# An antibody Fv against the UPF0310 protein Sterm_3079

Target, bacterial Sterm_3079: MKNKKFWIGVVSKNNAMKGAKGGFIQLCHGKKAPLAKIKKGDFLVYYSSKEDIDDKKPYQYFTAVAEITGDFEYQYDMGYGFVPFRKDARFYKCDEADIRPLIPELSFIEDKKHWGYYFRYNYLEISRDDFIIIWKAMNVQYK

Starting Fv: VH: QVQLVQSGAEVRKPGASVKVSCKASGDSFSNYAYSWVRQAPGQGLEWMGSILLLFDHIAYAQKFQGRVTITADESTSTAYMELSSLRSEDTAIYYCARELISSRALESWGKGTLVTVSS VL: DIQMTQSPSTLSASIGDRVTITCRASEGLNNGLAWYQQKPGKAPKLLIYKASTLQSGAPSRFSGSGSGTDFTLTISSLQPDDFATYYCQQELKIPLTFGGGTKLEIK

Predicted structure:
Amino acid sequence: MKNKKFWIGVVSKNNAMKGAKGGFIQLCHGKKAPLAKIKKGDFLVYYSSKEDIDDKKPYQYFTAVAEITGDFEYQYDMGYGFVPFRKDARFYKCDEADIRPLIPELSFIEDKKHWGYYFRYNYLEISRDDFIIIWKAMNVQYK
Amino acid sequence: QVQLVQSGAEVRKPGASVKVSCKASGDSFSNYAYSWVRQAPGQGLEWMGSILLLFDHIAYAQKFQGRVTITADESTSTAYMELSSLRSEDTAIYYCARELISSRALESWGKGTLVTVSS
Amino acid sequence: DIQMTQSPSTLSASIGDRVTITCRASEGLNNGLAWYQQKPGKAPKLLIYKASTLQSGAPSRFSGSGSGTDFTLTISSLQPDDFATYYCQQELKIPLTFGGGTKLEIK
Repeated sequence: MKNKKFWIGVVSKNNAMKGAKGGFIQLCHGKKAPLAKIKKGDFLVYYSSKEDIDDKKPYQYFTAVAEITGDFEYQYDMGYGFVPFRKDARFYKCDEADIRPLIPELSFIEDKKHWGYYFRYNYLEISRDDFIIIWKAMNVQYK
Repeated sequence: QVQLVQSGAEVRKPGASVKVSCKASGDSFSNYAYSWVRQAPGQGLEWMGSILLLFDHIAYAQKFQGRVTITADESTSTAYMELSSLRSEDTAIYYCARELISSRALESWGKGTLVTVSS
Repeated sequence: DIQMTQSPSTLSASIGDRVTITCRASEGLNNGLAWYQQKPGKAPKLLIYKASTLQSGAPSRFSGSGSGTDFTLTISSLQPDDFATYYCQQELKIPLTFGGGTKLEIK
């Protein structure tokens, strides 16, 4: 079966940029289980509610977008007792996109007033149509 | 700018099928969505469906669901539209068009392929 | 499906006139609207996308405005090359839908 799936991952902007620079995705504070669901050939966009994990001020942008290239999750020792699971991914050059103008367009957001609720899990699967809306809003470059 | 080169005019009898091709001259064929739009004589524009290979995404207008098949071949940078069970009201010019990268607006259009359905 | 209502269906104007064409959507589009020009025997040509963004190569006398459900294409000073049929298209949701067209004729 070769049906691609489309995902949103919820991370801070700073962590999204680390993944983009390093060519990997990391989800749910380094857990294995979310990565096991995300297969080679899937696409993932990062949504960042904060610029940094400790910030109190909202950011509310889609910040990075990737194609999953790795077959397997692997552990990476970050050197201070944190050994998260990662999966290799190719990040595309793109603009950041403010989520707020997109809220009326995104079908997975049924409650437009309390839209933040849909991002309280650290990742979610979305439809192709919703992913394409986000992809086009980010003006993703093909190389 | 991308150029979209379409196959030549076709004449068909009612009940037959027709397949129109659209060859794109640009880079990164699979990264763009390609739409098919038809225009009957003296009429407006009617979207039939689209394909975006990067995401394995094919969509059809409800009116054509079950009669239209849209495919593409990355190796030849060619999109195809096949319309079956033709009727006289399917006589039209069939355009292929490429979406902009940042919207669903149709940036580049082929010159169109006239399909005439007559008994 | 989002219905697009375009008015007027036919418009007569003289060279130099300021011309406006309107398009109304059955649902809110935010800025998701495009305008096309089509001359007889030719494919449509994109003029405006995202309601107000002028396509590269389109003459600057064309402008688009509006958001939500009501949109306007304006030609600031009509030129001989502008006599054509104009279509709006919502670019927000599949199925993509077009207005019925406005034929701009020489007066």

The site centres on a helical stretch of the target from Arg128 to Lys136, with Phe6 and Phe43 on nearby strands. Lys4, Glu105 and the loop from Asn139 to Tyr142 flank it. Binder residues are labelled heavy or light and numbered sequentially along each chain; unlabelled residues are the target's. Every structure and binding effect described here is a computed prediction, not a measurement.

## CDR-H2 and its neighbours

The first variant has phenylalanine in place of heavy Leu54, which rests against Phe43 and Trp135, phenylalanine in place of heavy Glu99, which pairs with Lys136, and proline in place of light Leu92, beside Glu105. It scores far below the starting design, and no reliable pose emerges. Losing the salt bridge is one possible cause.

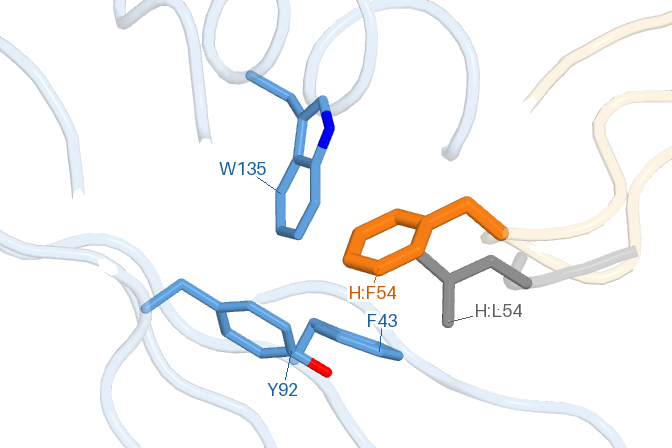
Phenylalanine in place of heavy Leu54, near Phe43, Tyr92 and Trp135, with the old side chain gray, the new one orange and target residues blue. The close-ups each come from a single predicted structure, whose polar contacts are dashed; a bond that most other predictions lack is treated as absent in the text.

Heavy Asp56 forms a salt bridge with Lys4 and a backbone hydrogen bond to Arg128. Proline replaces it, together with tyrosine in place of heavy Asp27, which has no steady contact, and glutamate in place of light Leu92. The predicted loss is large and the pose uncertain. Proline removes a charge and may distort the loop.

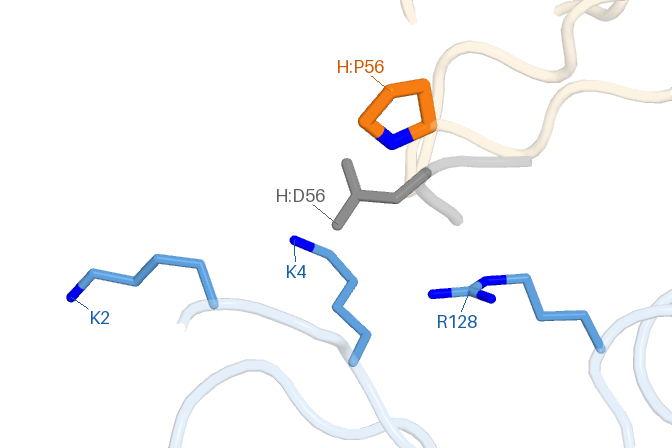
Proline in place of heavy Asp56, near Lys2, Lys4 and Arg128.

Glutamine in place of heavy Asp56, on its own, underperforms in silico. It keeps the Lys4 packing and the Arg128 backbone bond, and heavy Ser102 gains contact with Asn139. The neutral amide cannot form the salt bridge, which probably matters in this background.

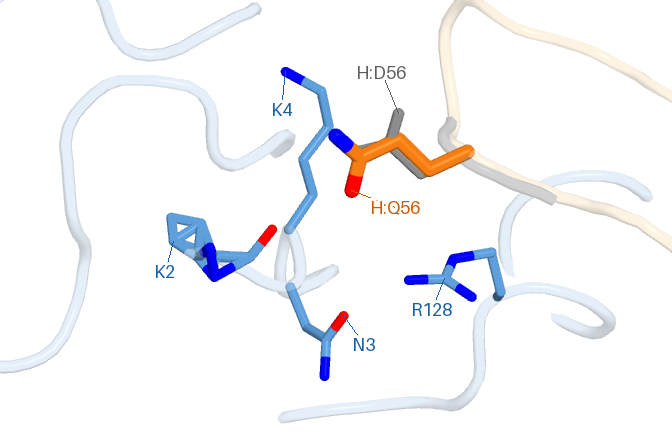
Glutamine in place of heavy Asp56, near Lys2, Asn3, Lys4 and Arg128.

## CDR-H3 and the aromatic patch

The next variant has phenylalanine in place of heavy Leu100, whose backbone bonds to Lys136, with aspartate in place of heavy Ile101 and glycine in place of heavy Ser102, both grazing Lys136 and Asn139. Predicted binding is weaker. Without a dependable pose, the cause stays open.

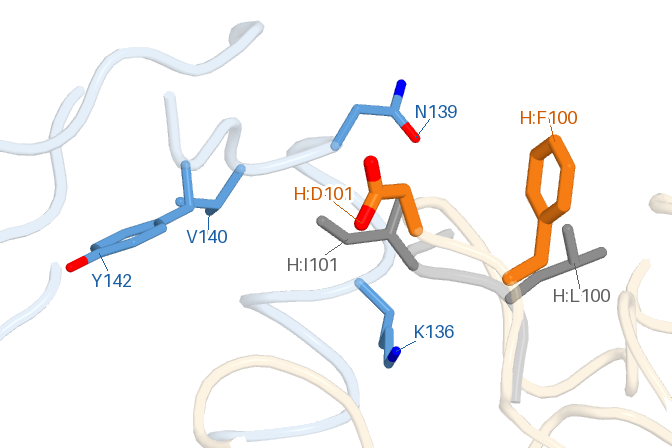
Aspartate at heavy 101 and phenylalanine at heavy 100, near Lys136, Asn139, Val140 and Tyr142.

Heavy Phe55 sits in a hydrophobic patch of Phe6, Phe43, Phe131, Ile132 and Trp135. Leucine replaces it, with aspartate in place of heavy Asn31, beside Tyr142, and phenylalanine in place of heavy Arg104, beside Lys136. This variant is less likely to bind, by the model, and its placement is too uncertain to show why.

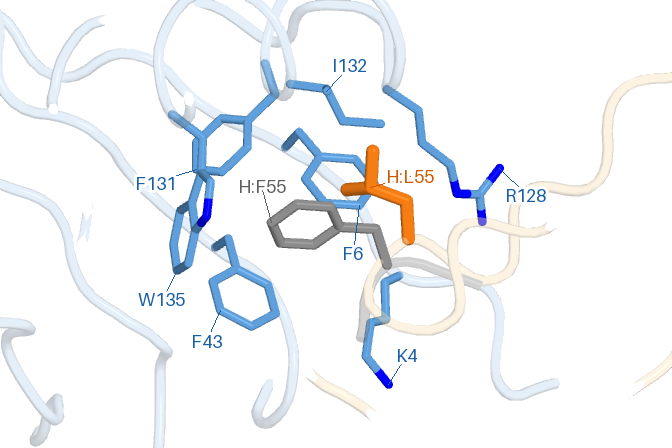
Leucine in place of heavy Phe55, near Phe6, Phe43, Phe131 and Trp135.

Conservative mutations follow: leucine in place of heavy Ile101, lysine in place of heavy Arg104, and leucine in place of light Ile94, which brushes Asp129. The result is a large predicted loss. No trustworthy pose explains why such similar side chains fare so differently.

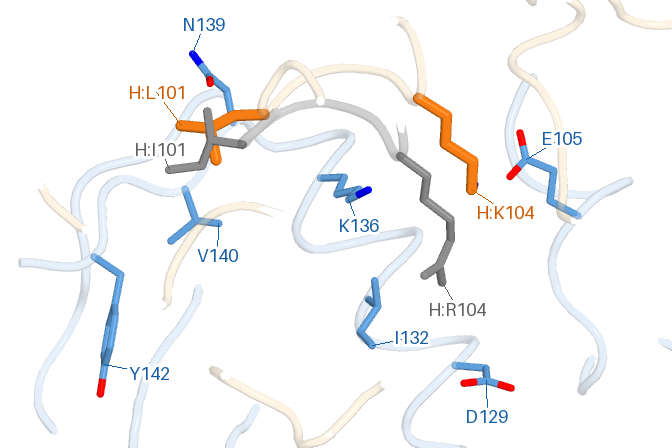
Lysine at heavy 104 and leucine at heavy 101, near Ile132, Lys136 and Asn139.

Leucine in place of heavy Phe55, in the hydrophobic patch, now comes alone. It scores below the starting design and lacks a settled pose. The smaller side chain may fill the patch less well when nothing else changes.

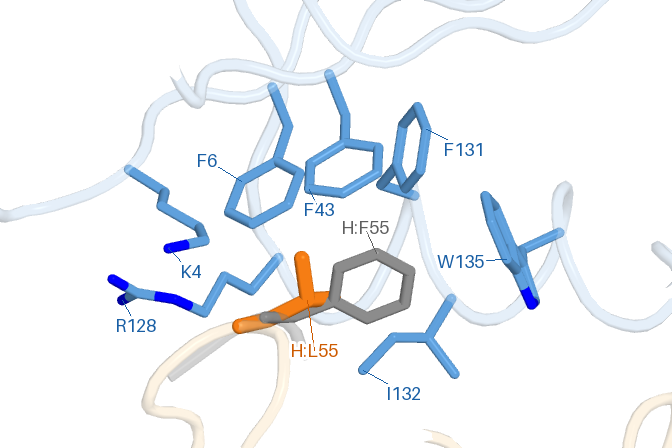
Leucine in place of heavy Phe55, near Phe6, Phe43, Ile132 and Trp135.

Asparagine goes in place of heavy Tyr32, which makes no steady contact, and of heavy Leu100 and heavy Ser103, whose backbones both bond to Lys136. Predicted binding is much weaker, with no reliable pose. The mutations may disturb the loop shape that presents those backbone groups.

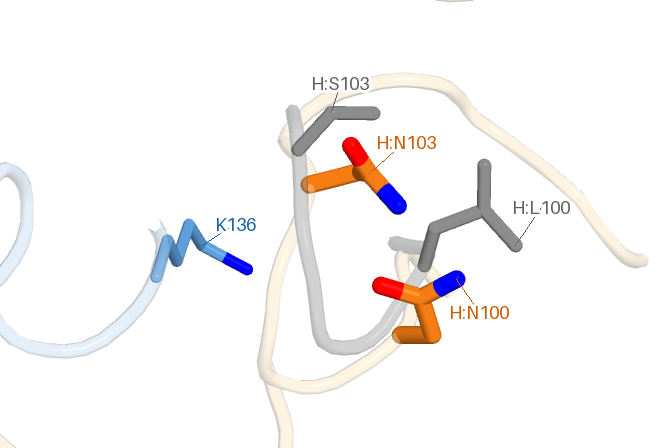
Asparagine at heavy 100 and heavy 103, near Lys136.

Arginine in place of heavy Ile101 changes a residue that only skims Lys136, Asn139 and Val140. The variant outperforms the starting design in silico and becomes the current lead. The arginine hydrogen-bonds to Asn139 and lies along Val140 and Gln141, so its length and polar tip probably suit this loop. Heavy Arg104 also reaches Ile132, and light Asn30 bonds to the Pro101 backbone.

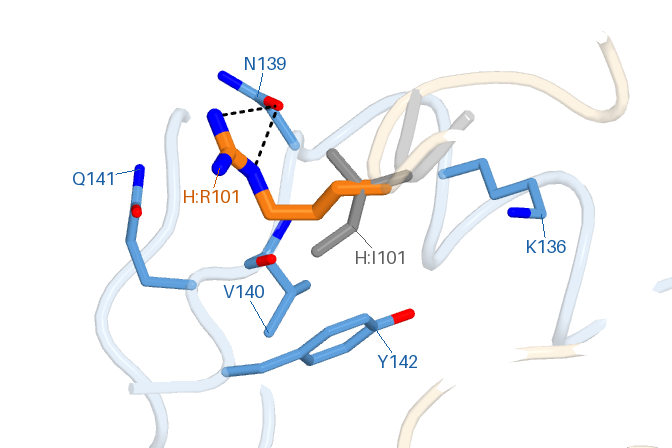
Arginine in place of heavy Ile101, near Asn139, Val140 and Gln141.

On this background comes leucine in place of heavy Phe55, in the patch, with phenylalanine in place of heavy Arg104, against Ile132 and Lys136, and arginine in place of light Ile94, now against Asp129. They yield a predicted gain, and all are carried forward. Heavy Leu55 keeps the aromatic contacts but loses Ile132 and the Arg128 backbone bond. Heavy Phe104 retains the arginine's partners without placing a positive charge beside Lys136, which may help, while light Arg94 only grazes Ile132. Heavy Leu54 gains Tyr92, and heavy Arg101 loses Val140. Since both heavy mutations also appear in earlier losses, context seems to matter.

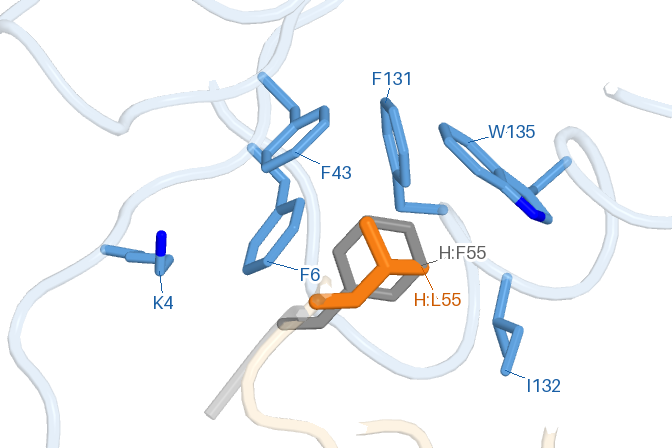
Leucine in place of heavy Phe55, near Phe6, Phe43, Phe131 and Trp135.

## Across the heavy and light loops

Another variant has asparagine in place of heavy Ser28, at the edge of Tyr142, phenylalanine in place of heavy Leu54, against Phe43, Tyr92 and Trp135, and isoleucine in place of heavy Ser103, backbone-bonded to Lys136. It falls far below the current lead in silico, with an uncertain pose. Both variants bearing heavy Phe54 lose heavily, hinting at crowding, though neither isolates it.

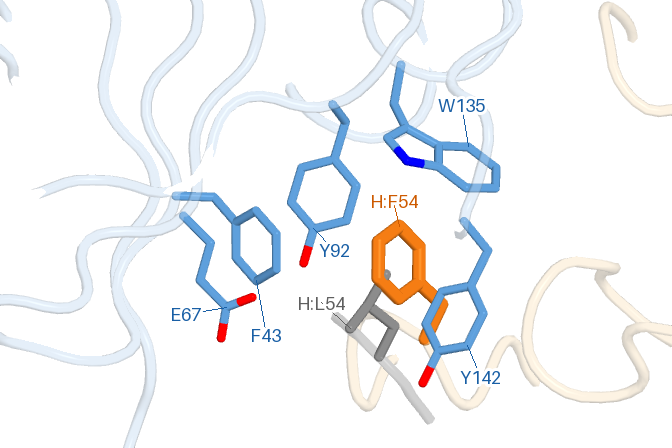
Phenylalanine in place of heavy Leu54, near Phe43, Tyr92, Trp135 and Tyr142.

Alanine in place of heavy Leu100, another backbone partner of Lys136, joins tyrosine in place of light Asn30, close to Pro101, and lysine in place of light Leu92, against Glu105. Predicted binding weakens. The backbone bond and the Glu105 packing survive, but the lysine forms no salt bridge and the tyrosine finds no steady partner. These contacts do little to explain the loss.

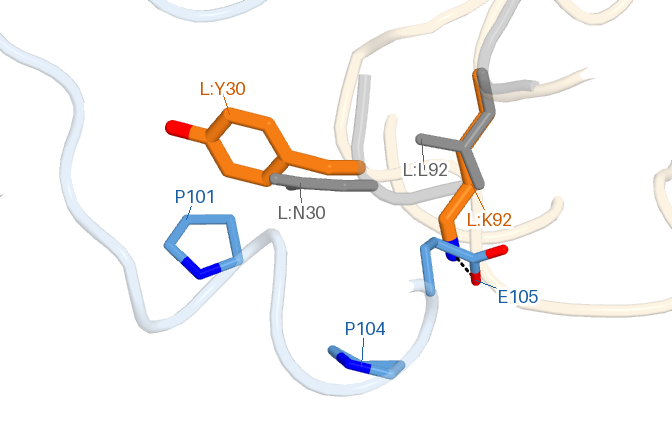
Lysine at light 92 and tyrosine at light 30, near Pro101, Pro104 and Glu105.

In CDR-H2, arginine goes in place of heavy Leu55, in the patch, and tryptophan in place of heavy Asp56, beside Lys4. Arginine also replaces heavy His57, which touches Arg128 and Ile132 and hydrogen-bonds to Asp129. The variant is far less likely to bind, by the model, and has no dependable pose. Positive charge probably suits neither the hydrophobic patch nor the neighbouring Lys4 and Arg128.

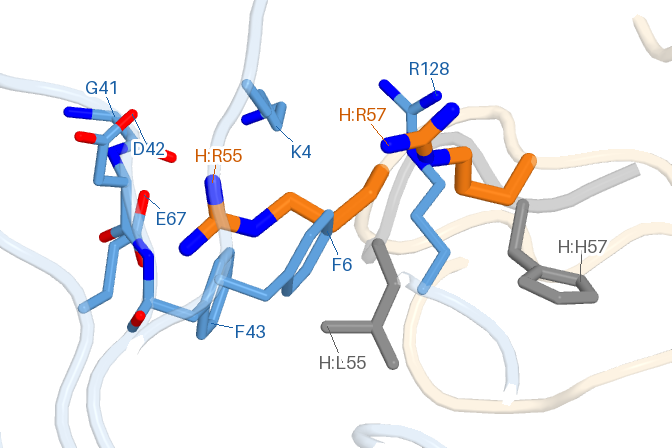
Arginine at heavy 55 and heavy 57, near Lys4, Phe6, Phe43 and Arg128.

The next combination is glycine in place of heavy Leu52, against Ile132, threonine in place of heavy Ser102, against Asn139, and histidine in place of light Leu92, against Glu105. It scores below the current lead. Threonine and histidine keep their partners, but glycine loses Ile132. Heavy His57 also loses its bond to Asp129, and light Lys93 a salt bridge with Glu105. New contacts from heavy Leu54 and heavy Leu55 apparently do not compensate.

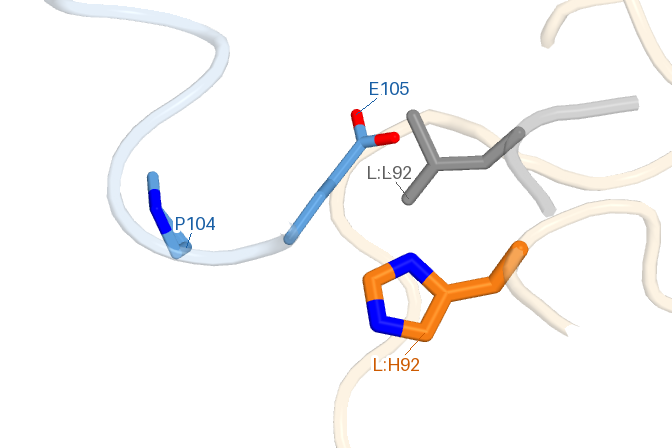
Histidine in place of light Leu92, near Pro104 and Glu105.

## The rim of the site

In the current lead, heavy Asp56 touches Lys4 and bonds to Arg128 through the backbone, but has no salt bridge. Glutamine replaces it, with serine in place of heavy Asn31, beside Tyr142, and aspartate in place of light Glu91, which has no steady contact. Predicted binding is stronger, making this the current lead. Glutamine adds a hydrogen bond to Arg128, serine keeps Tyr142, and heavy Leu55 regains Ile132, while heavy Leu54 loses Tyr92. With no salt bridge left to forfeit, glutamine may now be the better fit, though the credit is shared.

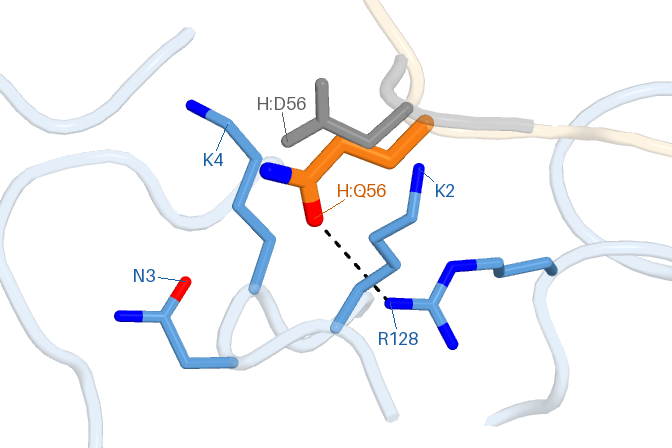
Glutamine in place of heavy Asp56, near Lys2, Asn3, Lys4 and Arg128.

Aspartate then returns in place of heavy Gln56, the partner of Lys4 and Arg128. With it come isoleucine in place of heavy Tyr34, which has no steady contact, and isoleucine in place of light Arg94, at the edge of Ile132. A large predicted loss follows. The added Arg128 bond disappears, neither isoleucine holds a contact, and heavy Leu52 loses Ile132. Removing the tyrosine may also weaken support for the loops.

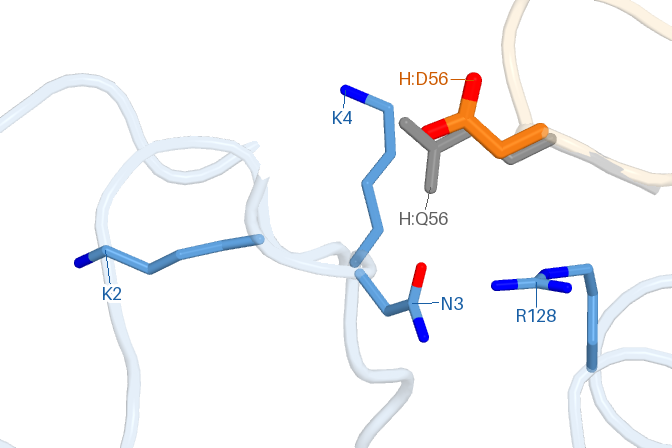
Aspartate in place of heavy Gln56, near Lys2, Asn3, Lys4 and Arg128.

Isoleucine in place of heavy Ser30 and of light Leu29, neither in steady contact, accompanies tyrosine in place of light Leu92, against Glu105. The variant outperforms the current lead in silico, and all three mutations are kept. Heavy Ile30 now meets Tyr142, light Tyr92 stays against Glu105, and light Ile29 has no steady partner. Added hydrophobic packing on Tyr142 is a plausible contributor.

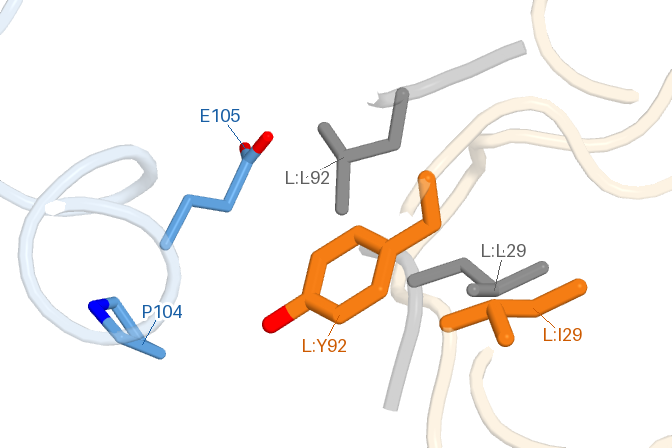
Tyrosine at light 92 and isoleucine at light 29, shown with Pro104 and Glu105.

## The whole interface

This last variant is the best overall, with a confidently modelled interface and much stronger predicted binding than the starting design.

Final Fv: VH: QVQLVQSGAEVRKPGASVKVSCKASGDSFISYAYSWVRQAPGQGLEWMGSILLLLQHIAYAQKFQGRVTITADESTSTAYMELSSLRSEDTAIYYCARELRSSFALESWGKGTLVTVSS VL: DIQMTQSPSTLSASIGDRVTITCRASEGINNGLAWYQQKPGKAPKLLIYKASTLQSGAPSRFSGSGSGTDFTLTISSLQPDDFATYYCQQDYKRPLTFGGGTKLEIK

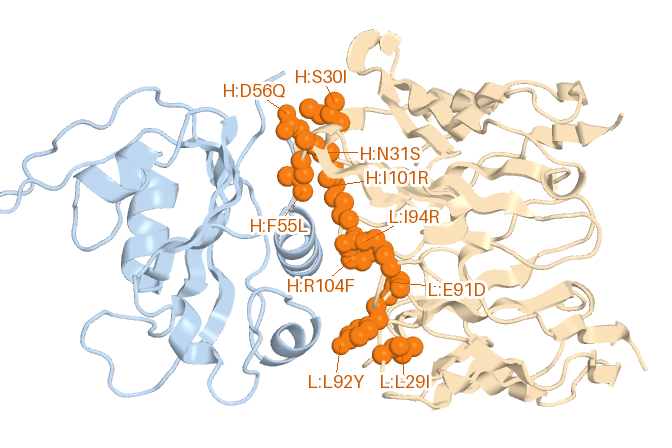
The final complex, with the target pale blue, the binder pale orange and side chains that differ from the start as orange spheres.

The predictions favor hydrophobic side chains at heavy 52, 54 and 55 against Ile132 and the aromatic patch, with heavy Phe104 covering Ile132, Ile133 and Lys136. Lys136 is also held by the acid of heavy Glu99 and the backbones of heavy Leu100 and heavy Ser103.

Around this core, they favor hydrogen-bonding side chains: heavy Gln56 for Arg128 and the Lys2 and Lys4 backbones, and heavy His57 for Asp129, which now also forms a salt bridge with light Arg94. Heavy Ile30 and light Tyr92 supply packing on Tyr142 and Glu105. Arginine at heavy 101 is the only isolated predicted gain, although it is not among the final model's steady contacts.

The predictions argue against extra bulk at heavy 54, positive charge at heavy 55 and 57, glycine at heavy 52, proline at heavy 56, and disturbing the partners of Lys136 at heavy 99, 100 and 103, though all these warnings come from combined mutations. Heavy Leu55 and heavy Gln56 are favored only in combination, as each underperforms alone in the starting design.